Minibinder design against small glutamine rich tetratricopeptide repeat co-chaperone beta

Target, from ray-finned fish (Actinopterygii), possibly only part of the protein: MAVEKRLGFAIVQFLRDQTHRSALNSDEQENLEVAIQCLETTFKISSSDCHLAVSQPLREIFLNALLKNDNLTVPETSPSPEDIERAEQLKNEGNNHMKEENYRCAVECYTKAIDLDLRNAVYYCNRAAAHSKLGNYTEATGDCERAIGIDPTYSKAYGRMGFTEEEVSQSSAVTRFLSILLPRHQEHQKHRVKP

Starting binder, 89 residues: SSLPEQIAALQIEKRAYRRQIQTTMAQLIDASDRIEDYGKSDSEEAKRMIAMLDVRFSALVARLLALDAIARRLVGQIADLMFELYTLN

This is the structural model for those sequences.
């Protein structure tokens, strides 16, 4: 249930993201909106299901699969010069947000840059930096892996990935430990009262 | 020293504090186990030992939280230097 429902939610979200792209004419836009409504109705997907969102957009998951499979030969559409220019502007905006310690806004900017230029390793590495500042080490490690998959010589991604992998389990270790031990100790104190 | 050298030094320091955290966790488990074992007895000697172990337990929790705070600050410093070194082109 969880896997199929989460996949269905991811498909709807992917289609919804496509309705915002300028490449569609008005008839195509309307057809896509109808398809989304049909899927939501059929699979009973609503705004209350936002907890089912996967950690990365479906396009990125699919890119990872393509990068791992050498047998895929279908030509890909390159981003237009305008998309590349806008993606670079978004990267610079994200970098400014990083300097201002607005890390969630930085993640959003880098994500928009990736949407325009899906195969740019720098954008993934920058988003990993923002995730690291947010303590989102699983997400940061995933972005480093994607950057390496796109450009295996991008040495910056390897350095960052080593750091974030180490932090995935260790950053919460003390909190998890105390969440178990302190209640046990407090119960011992309660039960010691009187003869 | 260079940014890569600063990052490496901070990583070494962070890992040293993480080893102290593991030691302190082991000491907390031992104190908790001993409190439980002495709690099986009603003797005045057992009660005194539990009182001493409660003090030790509280001190070890404070130490663990202090060590964790230092490790978290070092993680933030490493992330800042990595942003400077690896992210800005």
């Amino acid at each position: 249930m969880a896997v199929e429902k989460r996949l269905g939610f991811a498909i709807v979200q992917f289609l919804r993201d496509q309705t915002h792209r300028s490449a569609l004419n008005s008839d195509e836009q309307e057809n896509l909106e109808v398809a989304i409504q049909c899927l939501e109705t059929t699979f009973k997907i609503s705004s209350s299901d936002c907890h089912l969102a996967v950690s990365q957009p479906l396009r990125e998951i699919f890119l990872n699969a393509l990068l791992k499979n050498d047998n895929l030969t279908v030509p890909e559409t390159s981003p237009s010069p305008e998309d590349i220019e806008r993606a670079e502007q978004l990267k610079n905006e994200g970098n400014n947000h990083m300097k201002e310690e607005n890390y969630r806004c930085a993640v959003e900017c880098y994500t928009k840059a990736i949407d325009l230029d899906l195969r740019n390793a720098v954008y993934y590495c920058n988003r990993a930096a923002a995730h690291s500042k947010l303590g989102n080490y699983t997400e940061a490690t995933g972005d480093c892996e994607r950057a390496i998959g796109i450009d295996p010589t991008y040495s910056k991604a390897y350095g960052r990935m080593g750091f974030t992998e180490e932090e995935v389990s260790q950053s919460s270790a003390v909190t998890r430990f105390l969440s178990i031990l302190l209640p046990r100790h407090q119960e011992h104190q309660k039960h010691r009262v009187k003869p | 020293s260079s940014l890569p050298e600063q990052i490496a030094a901070l990583q070494i320091e962070k890992r040293a504090y993480r080893r102290q955290i593991q030691t302190t966790m082991a000491q907390l488990i031992d104190a908790s186990d001993r409190i439980e074992d002495y709690g099986k007895s009603d003797s005045e000697e057992a009660k005194r030992m539990i009182a001493m172990l409660d003090v030790r337990f509280s001190a070890l929790v404070a130490r663990l939280l202090a060590l964790d705070a230092i490790a978290r600050r070092l993680v933030g410093q490493i992330a800042d230097l990595m942003f400077e070194l690896y992210t800005l082109n």

The site was mostly helical. The binder laid two helices along a stretch of the target where hydrophobic V174, F177, L178, L181 and L182 were flanked by acidic E166 and E167 at one end and by R184, H185, H188 and R192 at the other. The end of binder helix 2 and the tail loop reached target F163, K133, K156 and R160. Every structure and outcome here was computed, and none was measured. The starting binder was the first baseline.

Round 1 made K14I in helix 1 and D80L in helix 2, and predicted binding strength seemed level with the baseline. Binder K14 had formed salt bridges with target E166 and E167, and D80 with target K133. The hydrophobic replacements merely rested against E167 and K133. The pose shifted, and binder I7 and R73 reached target M161 and Y137, which may have offset the lost charge pairs. Neither change was kept.

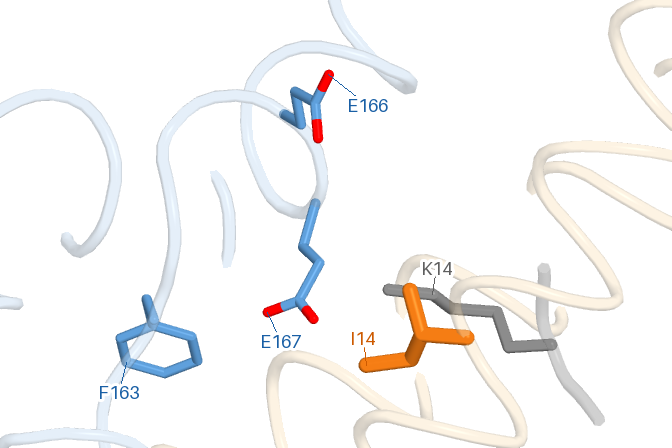
K14I beside target F163, E166 and E167, with the old side chain gray, the new one orange and target residues blue. In every panel, a dashed line is a polar contact in that particular model; the text follows the consensus of the predictions, so the two can differ.

In round 2 the binder acquired L28H in helix 1, and the complex was predicted to be far less stable. Histidine lay against target F177 and L181, just as leucine had. The partners were the same, so the likely cost was burying a polar ring against hydrophobic side chains that could not satisfy its hydrogen-bonding groups. L28 stayed.

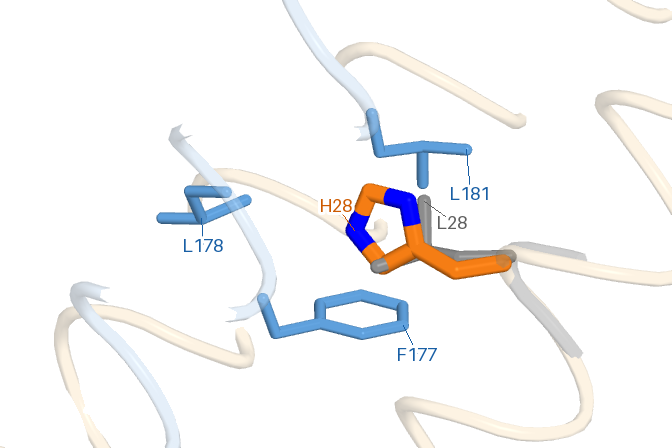
L28H beside target F177, L178 and L181.

With E36N in helix 1 and L64F in helix 2, the round 3 binder fell far short of the baseline in the predictions. Binder E36 had paired with target R184 and touched H188, while L64 had nestled among target V174, F177 and L178. The variant could not be placed reliably, so its contacts were unknown. A phenyl ring may have been too bulky for the leucine's space, but the changes were not tested separately, and both were dropped.

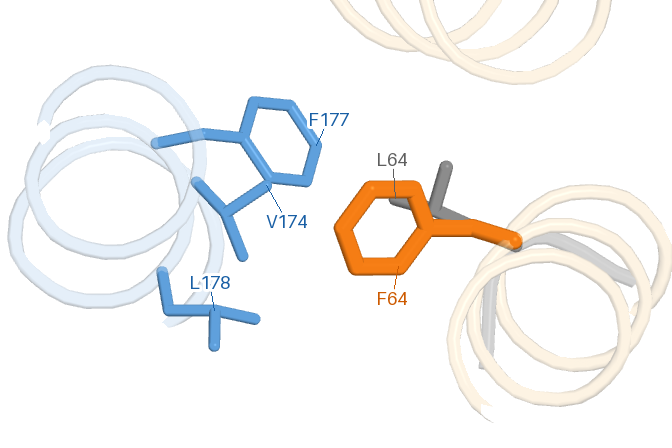
L64F beside target V174, F177 and L178.

Round 4 combined S32M and E36D in helix 1, and modelled binding seemed about as strong as the baseline's. Binder S32 had only grazed target L181 and R184, whereas methionine lay against both and also reached H185 and H188. The shorter acid at 36 kept the R184 salt bridge but lost H188. The added contact brought no net benefit in this pairing, and the baseline stood.

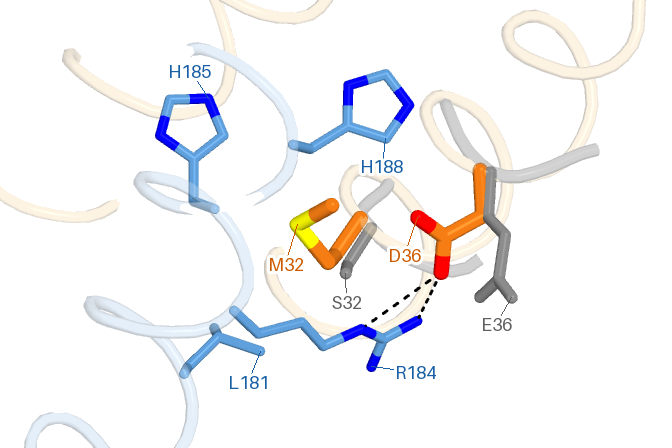
S32M and E36D beside target L181, R184, H185 and H188.

Round 5 introduced I50T and I78F in helix 2, giving a complex expected to be much less stable. Binder I50 had leaned on target R192, and I78 on target F163. No dependable pose emerged for the variant. Threonine offers less hydrophobic surface and phenylalanine needs more room, so either could have spoiled the fit. Both isoleucines stayed.

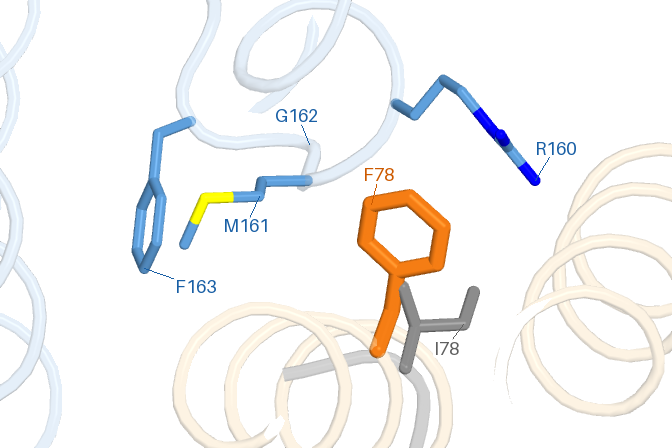
I78F beside target R160, M161, G162 and F163.

Carrying R15D in helix 1 and F57K in helix 2, the round 6 binder was predicted to underperform the baseline by a wide margin. Binder R15 had formed a salt bridge with target E166, and F57 had covered target L181, L182 and H185. The variant's placement was uncertain. Plausibly, aspartate repelled E166, lysine put a charge on a hydrophobic patch, or both. Neither was retained.

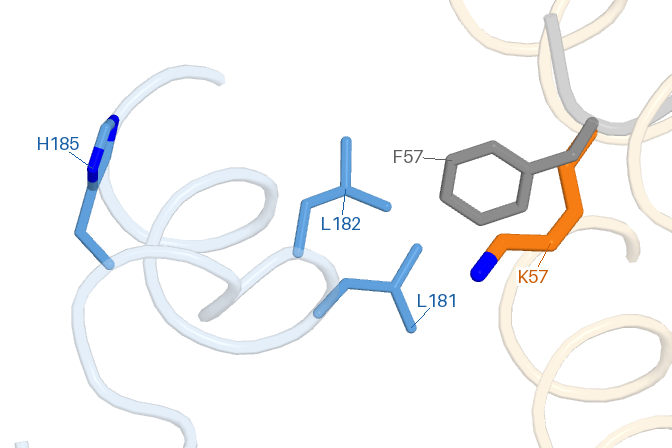
F57K beside target L181, L182 and H185.

Round 7 made E36V alone, and predicted binding strength seemed higher than for the baseline. Valine gave up the glutamate's salt bridge with target R184 and only brushed R184 and H188. The contacts did not explain the gain, though they showed that this bridge was dispensable, perhaps because binder D33 also paired with R184. E36V entered the baseline.

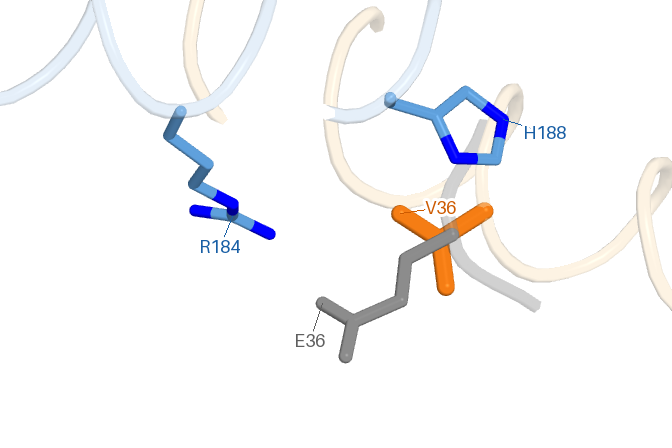
E36V beside target R184 and H188.

In round 8 the binder took on D54L and F57M in helix 2, and the modelled complex was less stable. Leucine at 54 traded a salt bridge with target R192 for contact with H188. Methionine at 57 still met target L181 and H185 but no longer L182, and binder I50 lost its hold on R192. New contacts from binder S32 and I35 to H185 apparently did not compensate. As in round 6, F57 was replaced alongside a charged residue, so its share was unclear. Both changes were discarded.

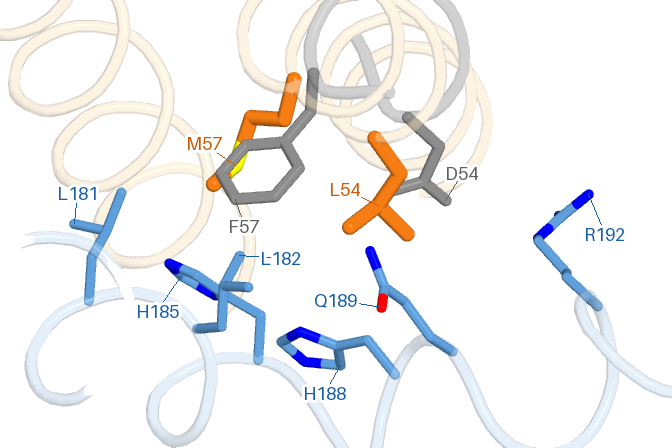
F57M and D54L beside target L181, L182, H185, H188, Q189 and R192.

With L65K and L85I in helix 2, the round 9 binder underperformed the baseline in the predictions. Lysine at 65 still lay on target L178, but brought a charge to a hydrophobic neighbour. Position 85 scarcely reached target K156 with either side chain. The tail's contacts also changed, with binder Y86 leaving target G159 and T87 losing its hydrogen bond to R160. The lysine was a plausible but unproven cause, and the baseline was unchanged.

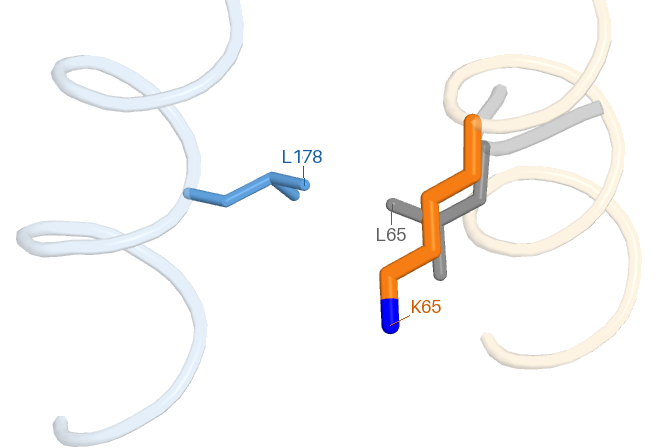
L65K beside target L178.

Round 10 made D33E in helix 1, and computed binding strength seemed level with the baseline. Aspartate had formed a salt bridge with target R184, while the longer glutamate made no lasting contact with the target. Even with E36 already gone, losing this bridge had no clear cost, suggesting that charge pairing with R184 contributed little. D33 stayed.

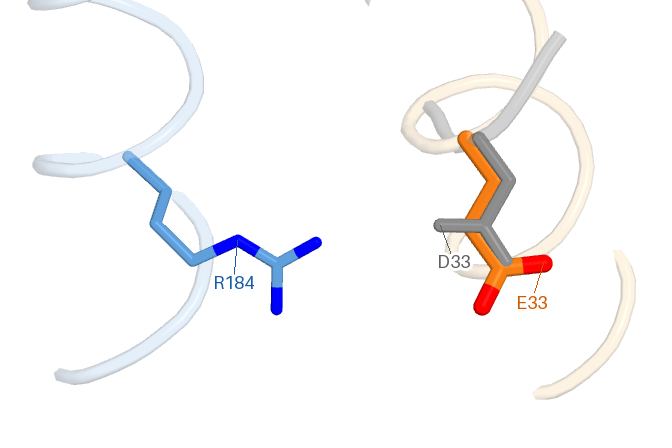
D33E beside target R184.

Round 11 brought R18H in helix 1 and Y86N in the tail, and the complex was expected to be far less stable. Binder R18 had paired with target E167 and hydrogen-bonded to Q170. Y86 had lain across target K156, G159 and R160, with a backbone hydrogen bond to K156. The variant had no trustworthy pose. Histidine lacks arginine's reach and reliable charge, and asparagine lacks tyrosine's broad face, so either might have been responsible. Both were set aside.

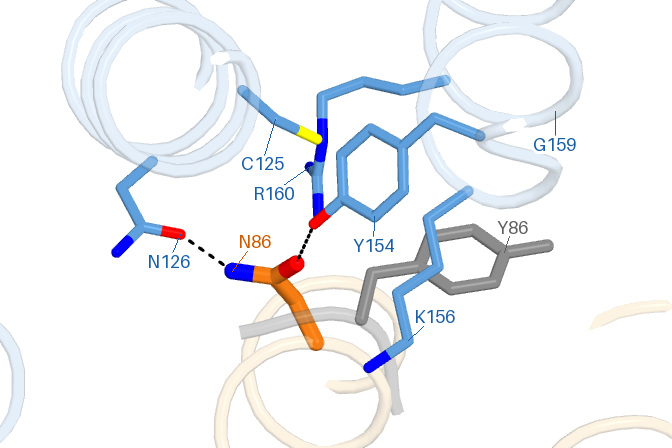
Y86N beside target C125, N126, Y154, K156, G159 and R160.

With Q11M and K14N in helix 1, the round 12 binder was predicted to do much worse than the baseline. Binder Q11 had been only loosely in touch with target F163 and E166, while K14 had bridged E166 and E167. How the variant sat could not be established. Losing the lysine's charge was probably not the whole explanation, since round 1 had tolerated K14I alongside D80L. Neither change went forward.

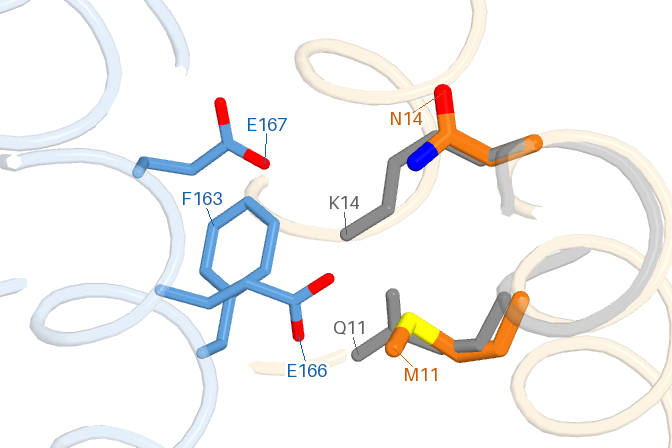
Q11M and K14N, laid onto the earlier design's pose, beside target F163, E166 and E167.

Round 13 made A79I and F83D in helix 2, and predicted binding seemed stronger than the baseline's. Alanine had hardly reached target K133 and F163, whereas isoleucine filled the space among S132, K133, Y137 and F163. Aspartate at 83 exchanged phenylalanine's contact with target M98 for salt bridges to K133 and R160. Binder L88 settled against target N95, M98 and N126, while T87 lost its contacts with N126 and R160. Fuller packing and matched charge could both have helped, and the changes joined the baseline together.

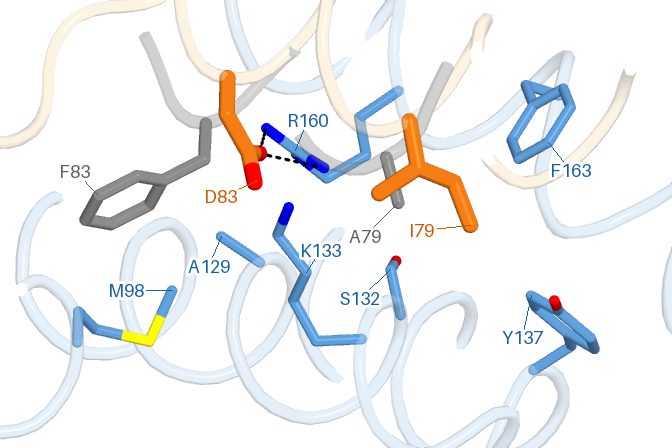
F83D and A79I beside target M98, A129, S132, K133, Y137, R160 and F163.

In round 14 the binder acquired D68L and M82E in helix 2, and the predicted complex was far less stable. Binder D68 had sat against target V174, and M82 against target F163. No reliable pose was found. Glutamate may have suited the aromatic ring poorly, though leucine at 68 could not be cleared just because its neighbour was hydrophobic. Both were dropped.

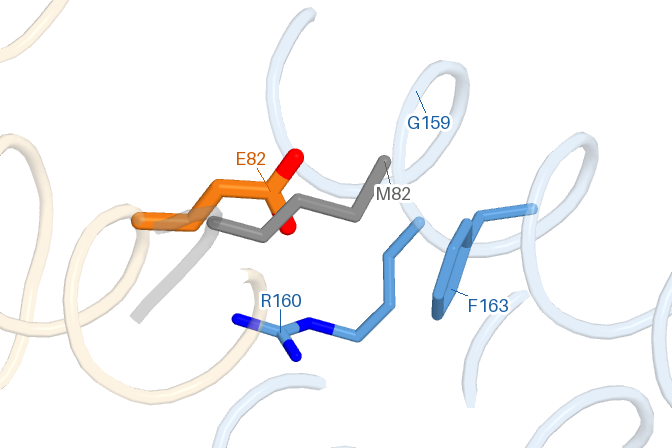
M82E beside target G159, R160 and F163.

With T87P and N89D in the tail, the round 15 binder outperformed the baseline in the predictions. Proline kept threonine's backbone hydrogen bond to target K156 and may have stiffened the loop. Aspartate kept asparagine's backbone hydrogen bond to target K91, and added a salt bridge with K156, a hydrogen bond to Y154 and contact with V122. An acid plausibly suited these basic surroundings, although its effect was not separated from the proline's. Both were kept.

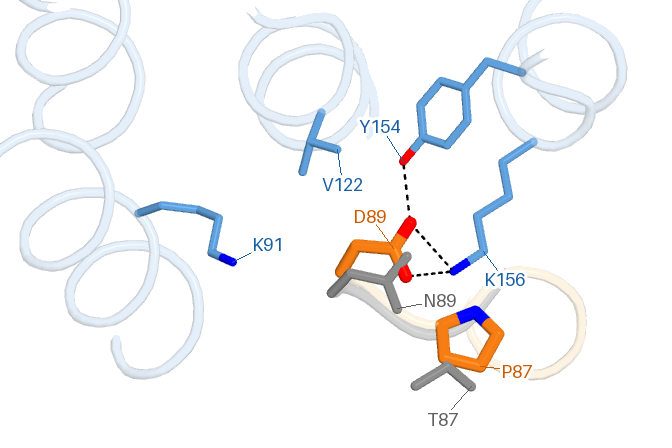
N89D and T87P beside target K91, V122, Y154 and K156.

The best design carried E36V, A79I, F83D, T87P and N89D. It had a confidently modelled interface and was predicted to bind far better than the start.

Final binder: SSLPEQIAALQIEKRAYRRQIQTTMAQLIDASDRIVDYGKSDSEEAKRMIAMLDVRFSALVARLLALDAIARRLVGQIIDLMDELYPLD

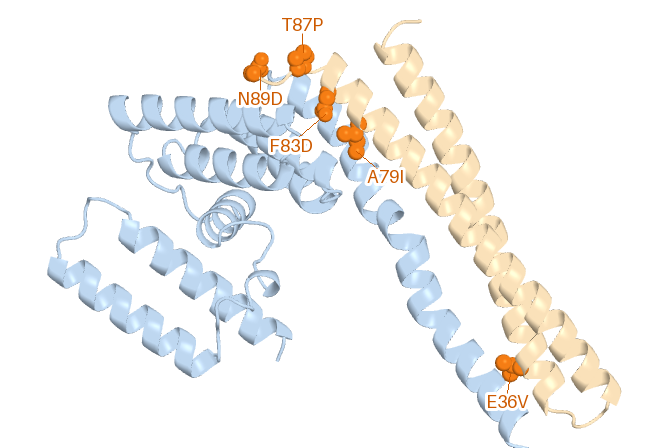
The whole final complex, with the target pale blue, the binder pale orange and side chains that differ from the start as orange spheres.

Overall, the predictions favored a hydrophobic face against the target stretch from V174 to L182, supplied by binder I21, M25, L28, I29, F57, L64 and L65. The evidence was clearest for L28, as most other changes came in pairs. Around target F163 they favored designs with aliphatic I78, I79 and M82, with aromatic Y86 nearby. The favored designs matched charge on either side, with binder K14, R15 and R18 facing target E166 and E167, and binder D80, D83 and D89 facing target K133, R160 and K156. Proline was accommodated at binder position 87. Salt bridges to target R184 appeared optional, and valine was preferred to glutamate at binder position 36. The predictions argued for avoiding polar or charged replacements in the hydrophobic face and, more tentatively, aromatic bulk at binder positions 64 and 78, an acid at 15 or 82, and a small polar side chain at 86.